# A nanobody against SPP1 gp17

The target is gp17, a tail completion protein of Bacillus phage SPP1. The site considered here combines helical surface, a loop and the edge of a β-strand.

Target sequence: MTWKLASRALQKATVENLESYQPLMEMVNQVTESPGKDDPYPYVVIGDQSSTPFETKSSFGENITMDFHVWGGTTRAEAQDISSRVLEALTYKPLMFEGFTFVAKKLVLAQVITDTDGVTKHGIIKVRFTINNN

Starting nanobody: QLQLVESGGGLVQPGGSLRLSCEASGFTVSSNPTGWYRQAPGKQRELVAFIPTSGSIDYADSVKGRFTISRDNAKNTVYLQMNSLRPEDTAIYYCAAIVFEGGWWIDYWGKGTPVTVSS

Structure prediction before any mutation:
Amino acid sequence: MTWKLASRALQKATVENLESYQPLMEMVNQVTESPGKDDPYPYVVIGDQSSTPFETKSSFGENITMDFHVWGGTTRAEAQDISSRVLEALTYKPLMFEGFTFVAKKLVLAQVITDTDGVTKHGIIKVRFTINNN
Amino acid sequence: QLQLVESGGGLVQPGGSLRLSCEASGFTVSSNPTGWYRQAPGKQRELVAFIPTSGSIDYADSVKGRFTISRDNAKNTVYLQMNSLRPEDTAIYYCAAIVFEGGWWIDYWGKGTPVTVSS
């Protein structure tokens, strides 16, 4: 039996859900890990992940906190709307990925801040995913 | 106590039809995303059809035009009408729901109802 981290499979599943969710994709130019310097706003960036293993009497799994960043939007309200669409895309149906059983999701943080330029809006969404390894 | 109970599975010939039912208790199907996944032997569980709280119904490409998901809020039940069935539709069909409770989106699953499409 080969040990795997769930984080790669989770990232693939979340990107697929974000990109297939038309209410989000109608508002942003892309979902990416690595935006180009001149890529047009608004876009969503898949940020860092952190994983903490857990065990129960009958199972082994991970709690993965994953960051999603909304860059751009001319107003706070627009950045908040895009952030809401990100959360909807992650939560409206069960996520499926090979070799793992998905249990639950929790919103850890949602906020919109203004960048140091005083103009650009930056949405930050952190979601915790609870996943069992079989 | 949240519960999902599937029924309506069975053996059917290719080209036939079945209607699956999923009766929910402990939450309402009108307020919670509910739908169907399936798992064939040796395969990964996959989406069939899902009704979100808002927005369009989500169908797998392989079933579009043949399967229809619907709900009856008075009976707190979600249905899957399966027409033009093919042998590759053979699987255990699971009802699933997402319930938001206590700050969590929690996945709930039924025990499944088997569907076999064969001569």
């Amino acid at each position: 039996m080969t040990w795997k981290l769930a984080s790669r499979a989770l990232q693939k599943a979340t990107v697929e859900n974000l990109e297939s969710y038309q209410p989000l994709m109608e508002m942003v130019n892309q979902v990416t890990e690595s935006p180009g310097k001149d890529d047009p706003y608004p876009y969503v960036v898949i940020g860092d992940q952190s994983s903490t293993p857990f065990e129960t009497k009958s199972s082994f799994g991970e709690n993965i906190t994953m960051d999603f960043h909304v860059w751009g939007g001319t107003t706070r309200a627009e950045a908040q709307d895009i952030s809401s669409r990100v959360l909807e895309a992650l939560t409206y149906k069960p996520l499926m990925f090979e070799g793992f059983t998905f249990v639950a999701k929790k919103l850890v943080l949602a906020q919109v801040i203004t960048d140091t330029d005083g103009v650009t809006k930056h949405g930050i969404i952190k979601v915790r995913f609870t996943i069992n390894n079989n | 106590q949240l519960q999902l109970v599937e029924s309506g599975g069975g053996l059917v010939q290719p080209g036939g039809s079945l209607r699956l039912s999923c009766e929910a208790s402990g939450f309402t199907v009108s307020s919670n995303p509910t739908g169907w996944y399936r798992q064939a032997p040796g395969k990964q569980r996959e989406l069939v059809a899902f009704i979100p709280t808002s927005g369009s119904i989500d169908y797998a490409d392989s079933v579009k035009g043949r399967f229809t998901i619907s709900r009856d809020n008075a009976k707190n039940t979600v249905y899957l009408q399966m027409n033009s069935l093919r042998p590759e539709d053979t699987a255990i069909y699971y009802c699933a729901a997402i319930v938001f409770e206590g700050g969590w989106w929690i996945d709930y699953w039924g025990k499944g109802t088997p569907v076999t499409v064969s001569s």

Residues are numbered sequentially along each chain, not by an antibody scheme. All structures and binding outcomes are predictions, with no measurements behind them.

At the start, the binder's Y37, F50, I98, D107 and W109 surround P94 in the target loop. CDR2 reaches target Y92 and K93, while CDR3 runs along the target strand from V103 to L107. Each step mutates the reference, meaning the best design so far.

## CDR3, the target strand and neighbouring CDR2

Step 1. With W105→Q/D107→V, the binder's predicted hold on the target loosens greatly. In the reference, W105 lies against target L87, T91 and K105 to L107, and D107 forms a salt bridge with target K105. Both also make backbone hydrogen bonds to the strand. The variant cannot be placed reliably, so the lost aromatic surface and charge are only plausible causes. Both mutations are dropped.

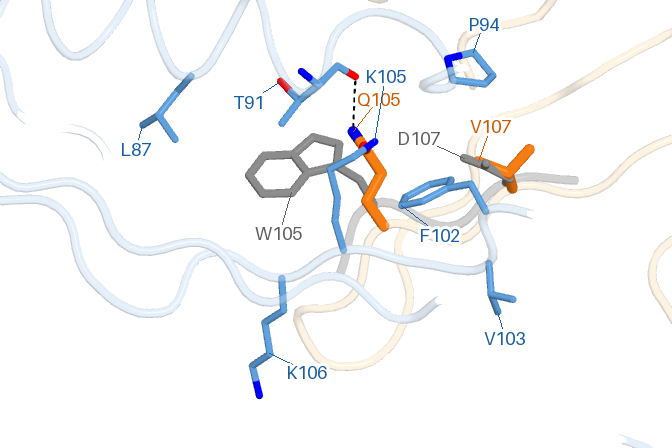
W105→Q/D107→V near target T91, P94 and K105, with old side chains gray, new ones orange and target residues blue. Only one of the repeated predictions is pictured each time, with dashes for its possible hydrogen bonds; some don't hold up in repeat predictions, and the text doesn't count them.

Step 2. For predicted binding, D58→E/W105→F is about neutral, and the reference stays. E58 keeps the salt bridge to target K93 but loses the hydrogen bond to Y92. F105 retains target T91 and K105, including the backbone bond, while giving up L87, K106 and L107. The full reach of tryptophan appears dispensable here.

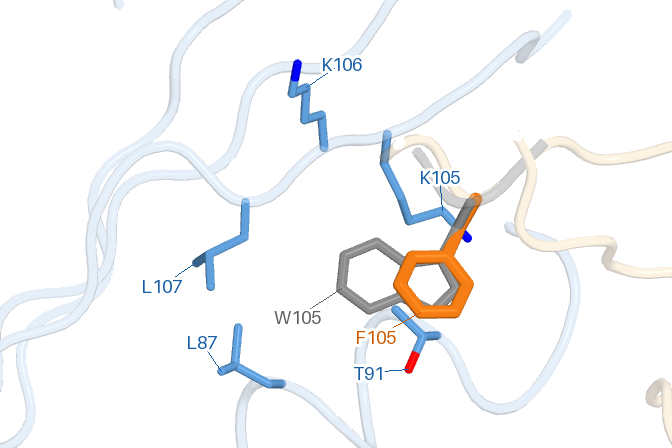
W105→F beside target L87, T91 and K105 to L107.

Step 3. Where D58→V/A96→Y is made, predicted affinity falls sharply, and the pair is discarded. Valine cannot reproduce the polar bonds of D58 to target Y92 and K93. Binder A96 only grazes target P94, and a tyrosine may be too large for that space. With no trustworthy model of the complex, neither explanation can be checked.

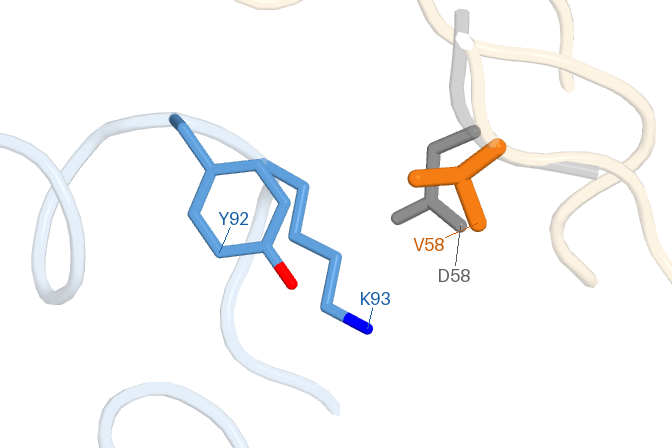
D58→V beside target Y92 and K93.

Step 4. The W105→H/I106→V variant is predicted to bind about as well as the reference, which it does not replace. H105 keeps the contact with target T91 and the backbone bond to K105. V106, like isoleucine, only brushes target V103 and A104. Again a smaller ring serves, perhaps because backbone pairing needs no particular side chain.

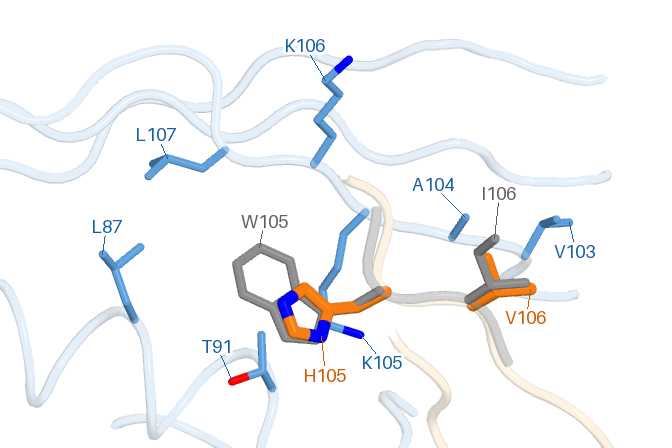
W105→H/I106→V beside target T91 and the strand from V103 to L107.

Step 5. With F50→Q/W105→Q, the modelled hold loosens, so the starting design remains the reference. Q50 gains a hydrogen bond to the backbone of target Y92 and still meets K93, but loses P94. The salt bridge from binder D58 to target K93 also disappears. Q105 keeps the same contacts as F105 did, which points toward position 50, although the mutations are not separated.

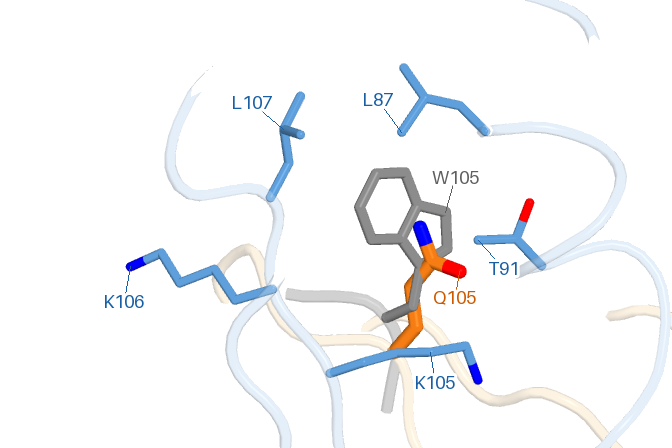
W105→Q beside target L87, T91 and K105 to L107.

## Around target Y92, and along CDR3

Step 6. For predicted binding, P52→Y is beneficial, and it enters the reference. Proline scarcely reaches target Y92, whereas tyrosine rests against it. Binder D107 gains a hydrogen bond to the backbone of target L95, while D58 loses its salt bridge to K93. The new contact between aromatic residues plausibly outweighs that loss.

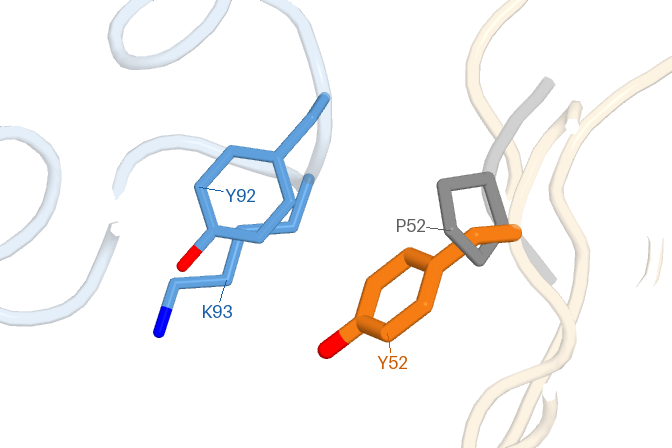
P52→Y beside target Y92 and K93.

Step 7. Where F50→W/W104→Q is made, computed affinity climbs, and both mutations are carried forward. W50 keeps target K93 and P94, adds contact with Y92 and hydrogen-bonds to its backbone. Tryptophan suits this task because it combines a broad ring with an NH donor. Nearby, binder P33 meets target Y92, Y52 reaches target Y21, and the D58 salt bridge returns.

Q104 retains target A104 and K106 but gives up K105, R128 and T130, and binder D107 loses its hydrogen bonds to target L95 and V103. The contacts suggest W50 as the source of the gain, but this step alone cannot establish that.

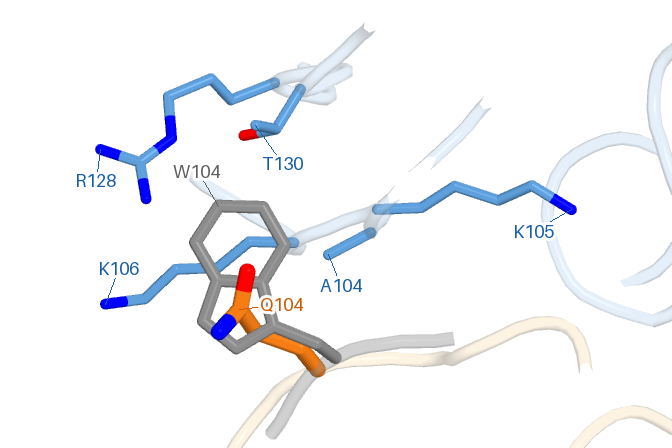
W104→Q near target A104, K105, K106, R128 and T130.

Step 8. The P33→S/I98→V variant is a better predicted binder than the reference and takes its place. S33 stays against target Y92 and adds a hydrogen bond to its backbone, which proline cannot donate. V98 touches target Y92, K93 and P94, just as isoleucine does. New hydrogen bonds also join binder Y52 to target K93 and binder S54 to target Y21. This richer polar network may explain the gain, though neither mutation is tested alone.

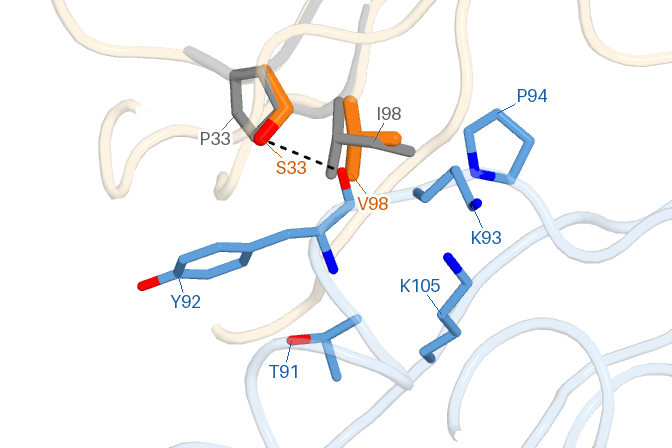
P33→S/I98→V near target T91, Y92, K93 and P94.

## The middle of CDR3

Step 9. With E101→R, the predicted hold is essentially unchanged, and E101 stays. Neither side chain makes lasting contact with the target, which probably explains why reversing the charge matters so little. Contacts from binder Q44 to target E98 and binder W105 to target L87 lapse without evident cost.

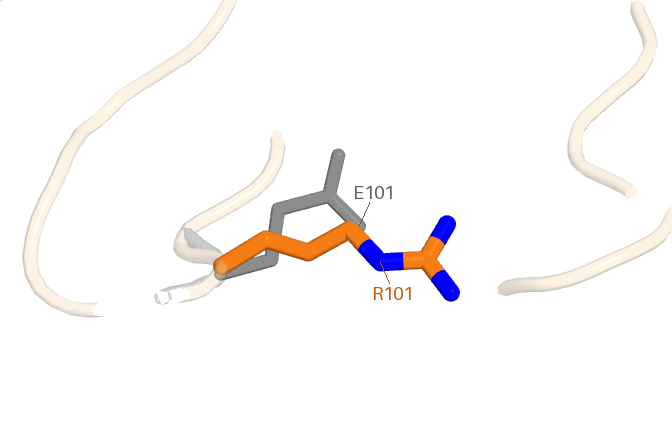
E101→R, with no target residue close enough to be drawn.

Step 10. For modelled binding, Q104→W is neutral, so the reference keeps glutamine. Tryptophan adds target K105 to the existing contacts with A104 and K106, while binder Q44 loses a hydrogen bond to target E98. Since either residue serves at binder position 104, the gain in step 7 most likely comes from W50.

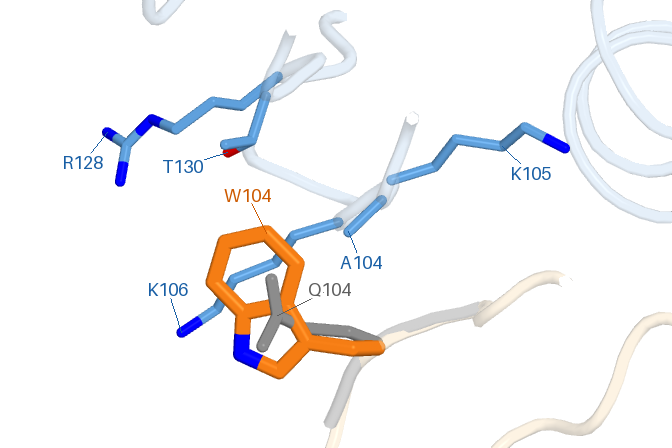
Q104→W near target A104, K105 and K106.

## CDR1 and CDR2 at target Y92 to P94

Step 11. Where W50→F/Y52→P is made, predicted affinity slips, and the reference stands. Both restored residues touch target Y92, but F50 lacks the hydrogen bond to its backbone, and P52 loses target Y21 and K93. The bond from binder S54 to target Y21 goes too. New contacts from binder D58 and D107 apparently fail to compensate.

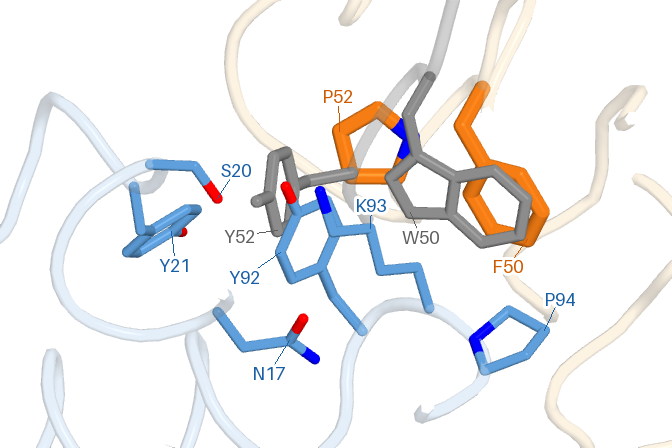
W50→F/Y52→P near target Y21, Y92, K93 and P94.

Step 12. The W50→F variant is a worse predicted binder than the reference and is set aside. Phenylalanine still touches target Y92, K93 and P94, but its ring cannot donate the hydrogen bond to Y92. This isolates the advantage of tryptophan. The bond is a likely reason, although other contacts also shift, including the loss of target E98 by binder Q44.

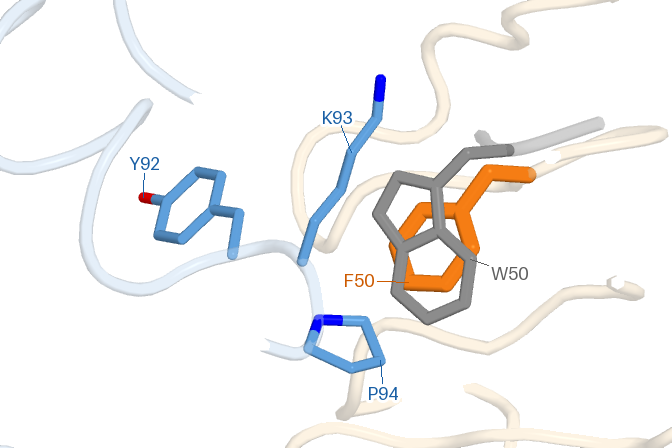
W50→F beside target Y92, K93 and P94.

Step 13. With W50→E, the computed hold loosens, and tryptophan stays. Glutamate might seem a natural partner for target K93, yet it forms no salt bridge and only skims Y92 and P94. Framework contacts rearrange as well, with binder R45 leaving target M96. Taken with Q50 and F50, this suggests that the position benefits from a ring and a donor together.

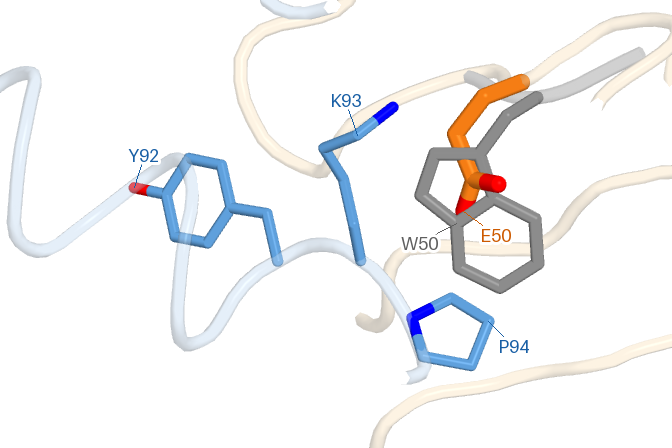
W50→E beside target Y92, K93 and P94.

Step 14. For predicted binding, S33→P/Y52→P is detrimental, and neither mutation is kept. P33 loses the hydrogen bond to the backbone of target Y92 and hardly reaches that residue. P52 has no lasting target contact, and binder T53 also leaves Y92. W50 thus seems to need support from its neighbours, although the cost cannot be divided between the prolines.

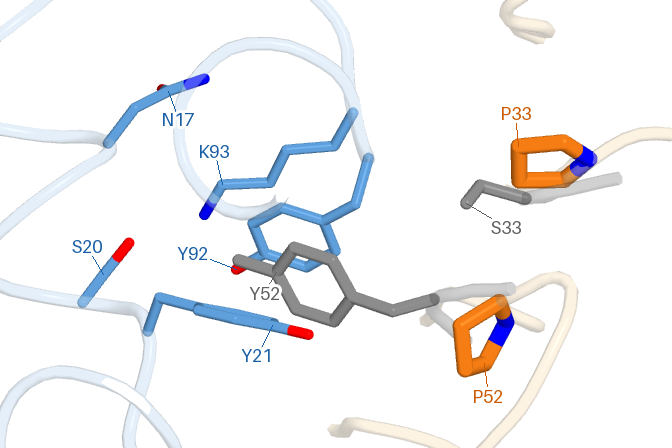
S33→P/Y52→P near target Y21, Y92 and K93.

## The interface as a whole

The best design is the one from step 8, carrying P33→S/F50→W/P52→Y/I98→V/W104→Q. It is predicted to bind far better than the start, and its interface is modelled with confidence.

Final nanobody: QLQLVESGGGLVQPGGSLRLSCEASGFTVSSNSTGWYRQAPGKQRELVAWIYTSGSIDYADSVKGRFTISRDNAKNTVYLQMNSLRPEDTAIYYCAAVVFEGGQWIDYWGKGTPVTVSS

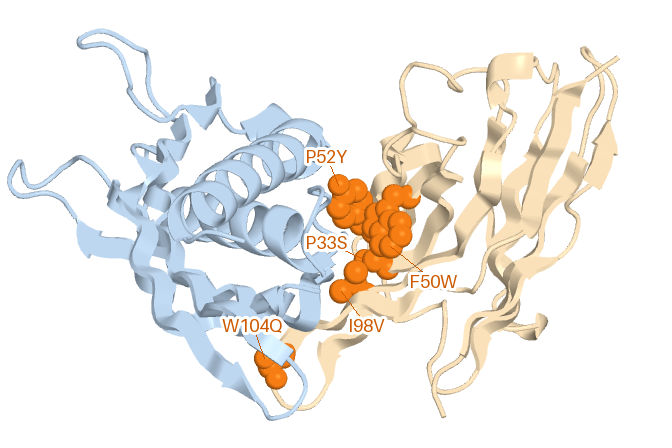
The final complex, with the target pale blue, the binder pale orange and side chains that differ from the start as orange spheres.

The predictions favor a binder that surrounds target Y92, K93 and P94 with aromatic surface and hydrogen-bonds to the Y92 backbone. The clearest choices are tryptophan at binder position 50 and tyrosine at 52. A small donor, serine, at 33 and valine at 98 are supported as a pair. Binder Y37 and W109 cover target P94 and M96, but are never varied.

Along the target strand, the models favor keeping backbone pairing at binder position 105, where tryptophan, phenylalanine and histidine all serve in the combinations tried. Position 104 accepts glutamine or tryptophan, and 101 either charge. Acidic residues at binder 58 and 107, opposite target K93 and K105, are prudent to keep, as is a small residue at binder 96, though that evidence comes only from paired mutations.

The predictions argue against phenylalanine or glutamate at binder 50 and proline at 52. They also disfavor F50→Q/W105→Q and, most strongly, W105→Q/D107→V and D58→V/A96→Y, each of which removes an acidic partner of a target lysine.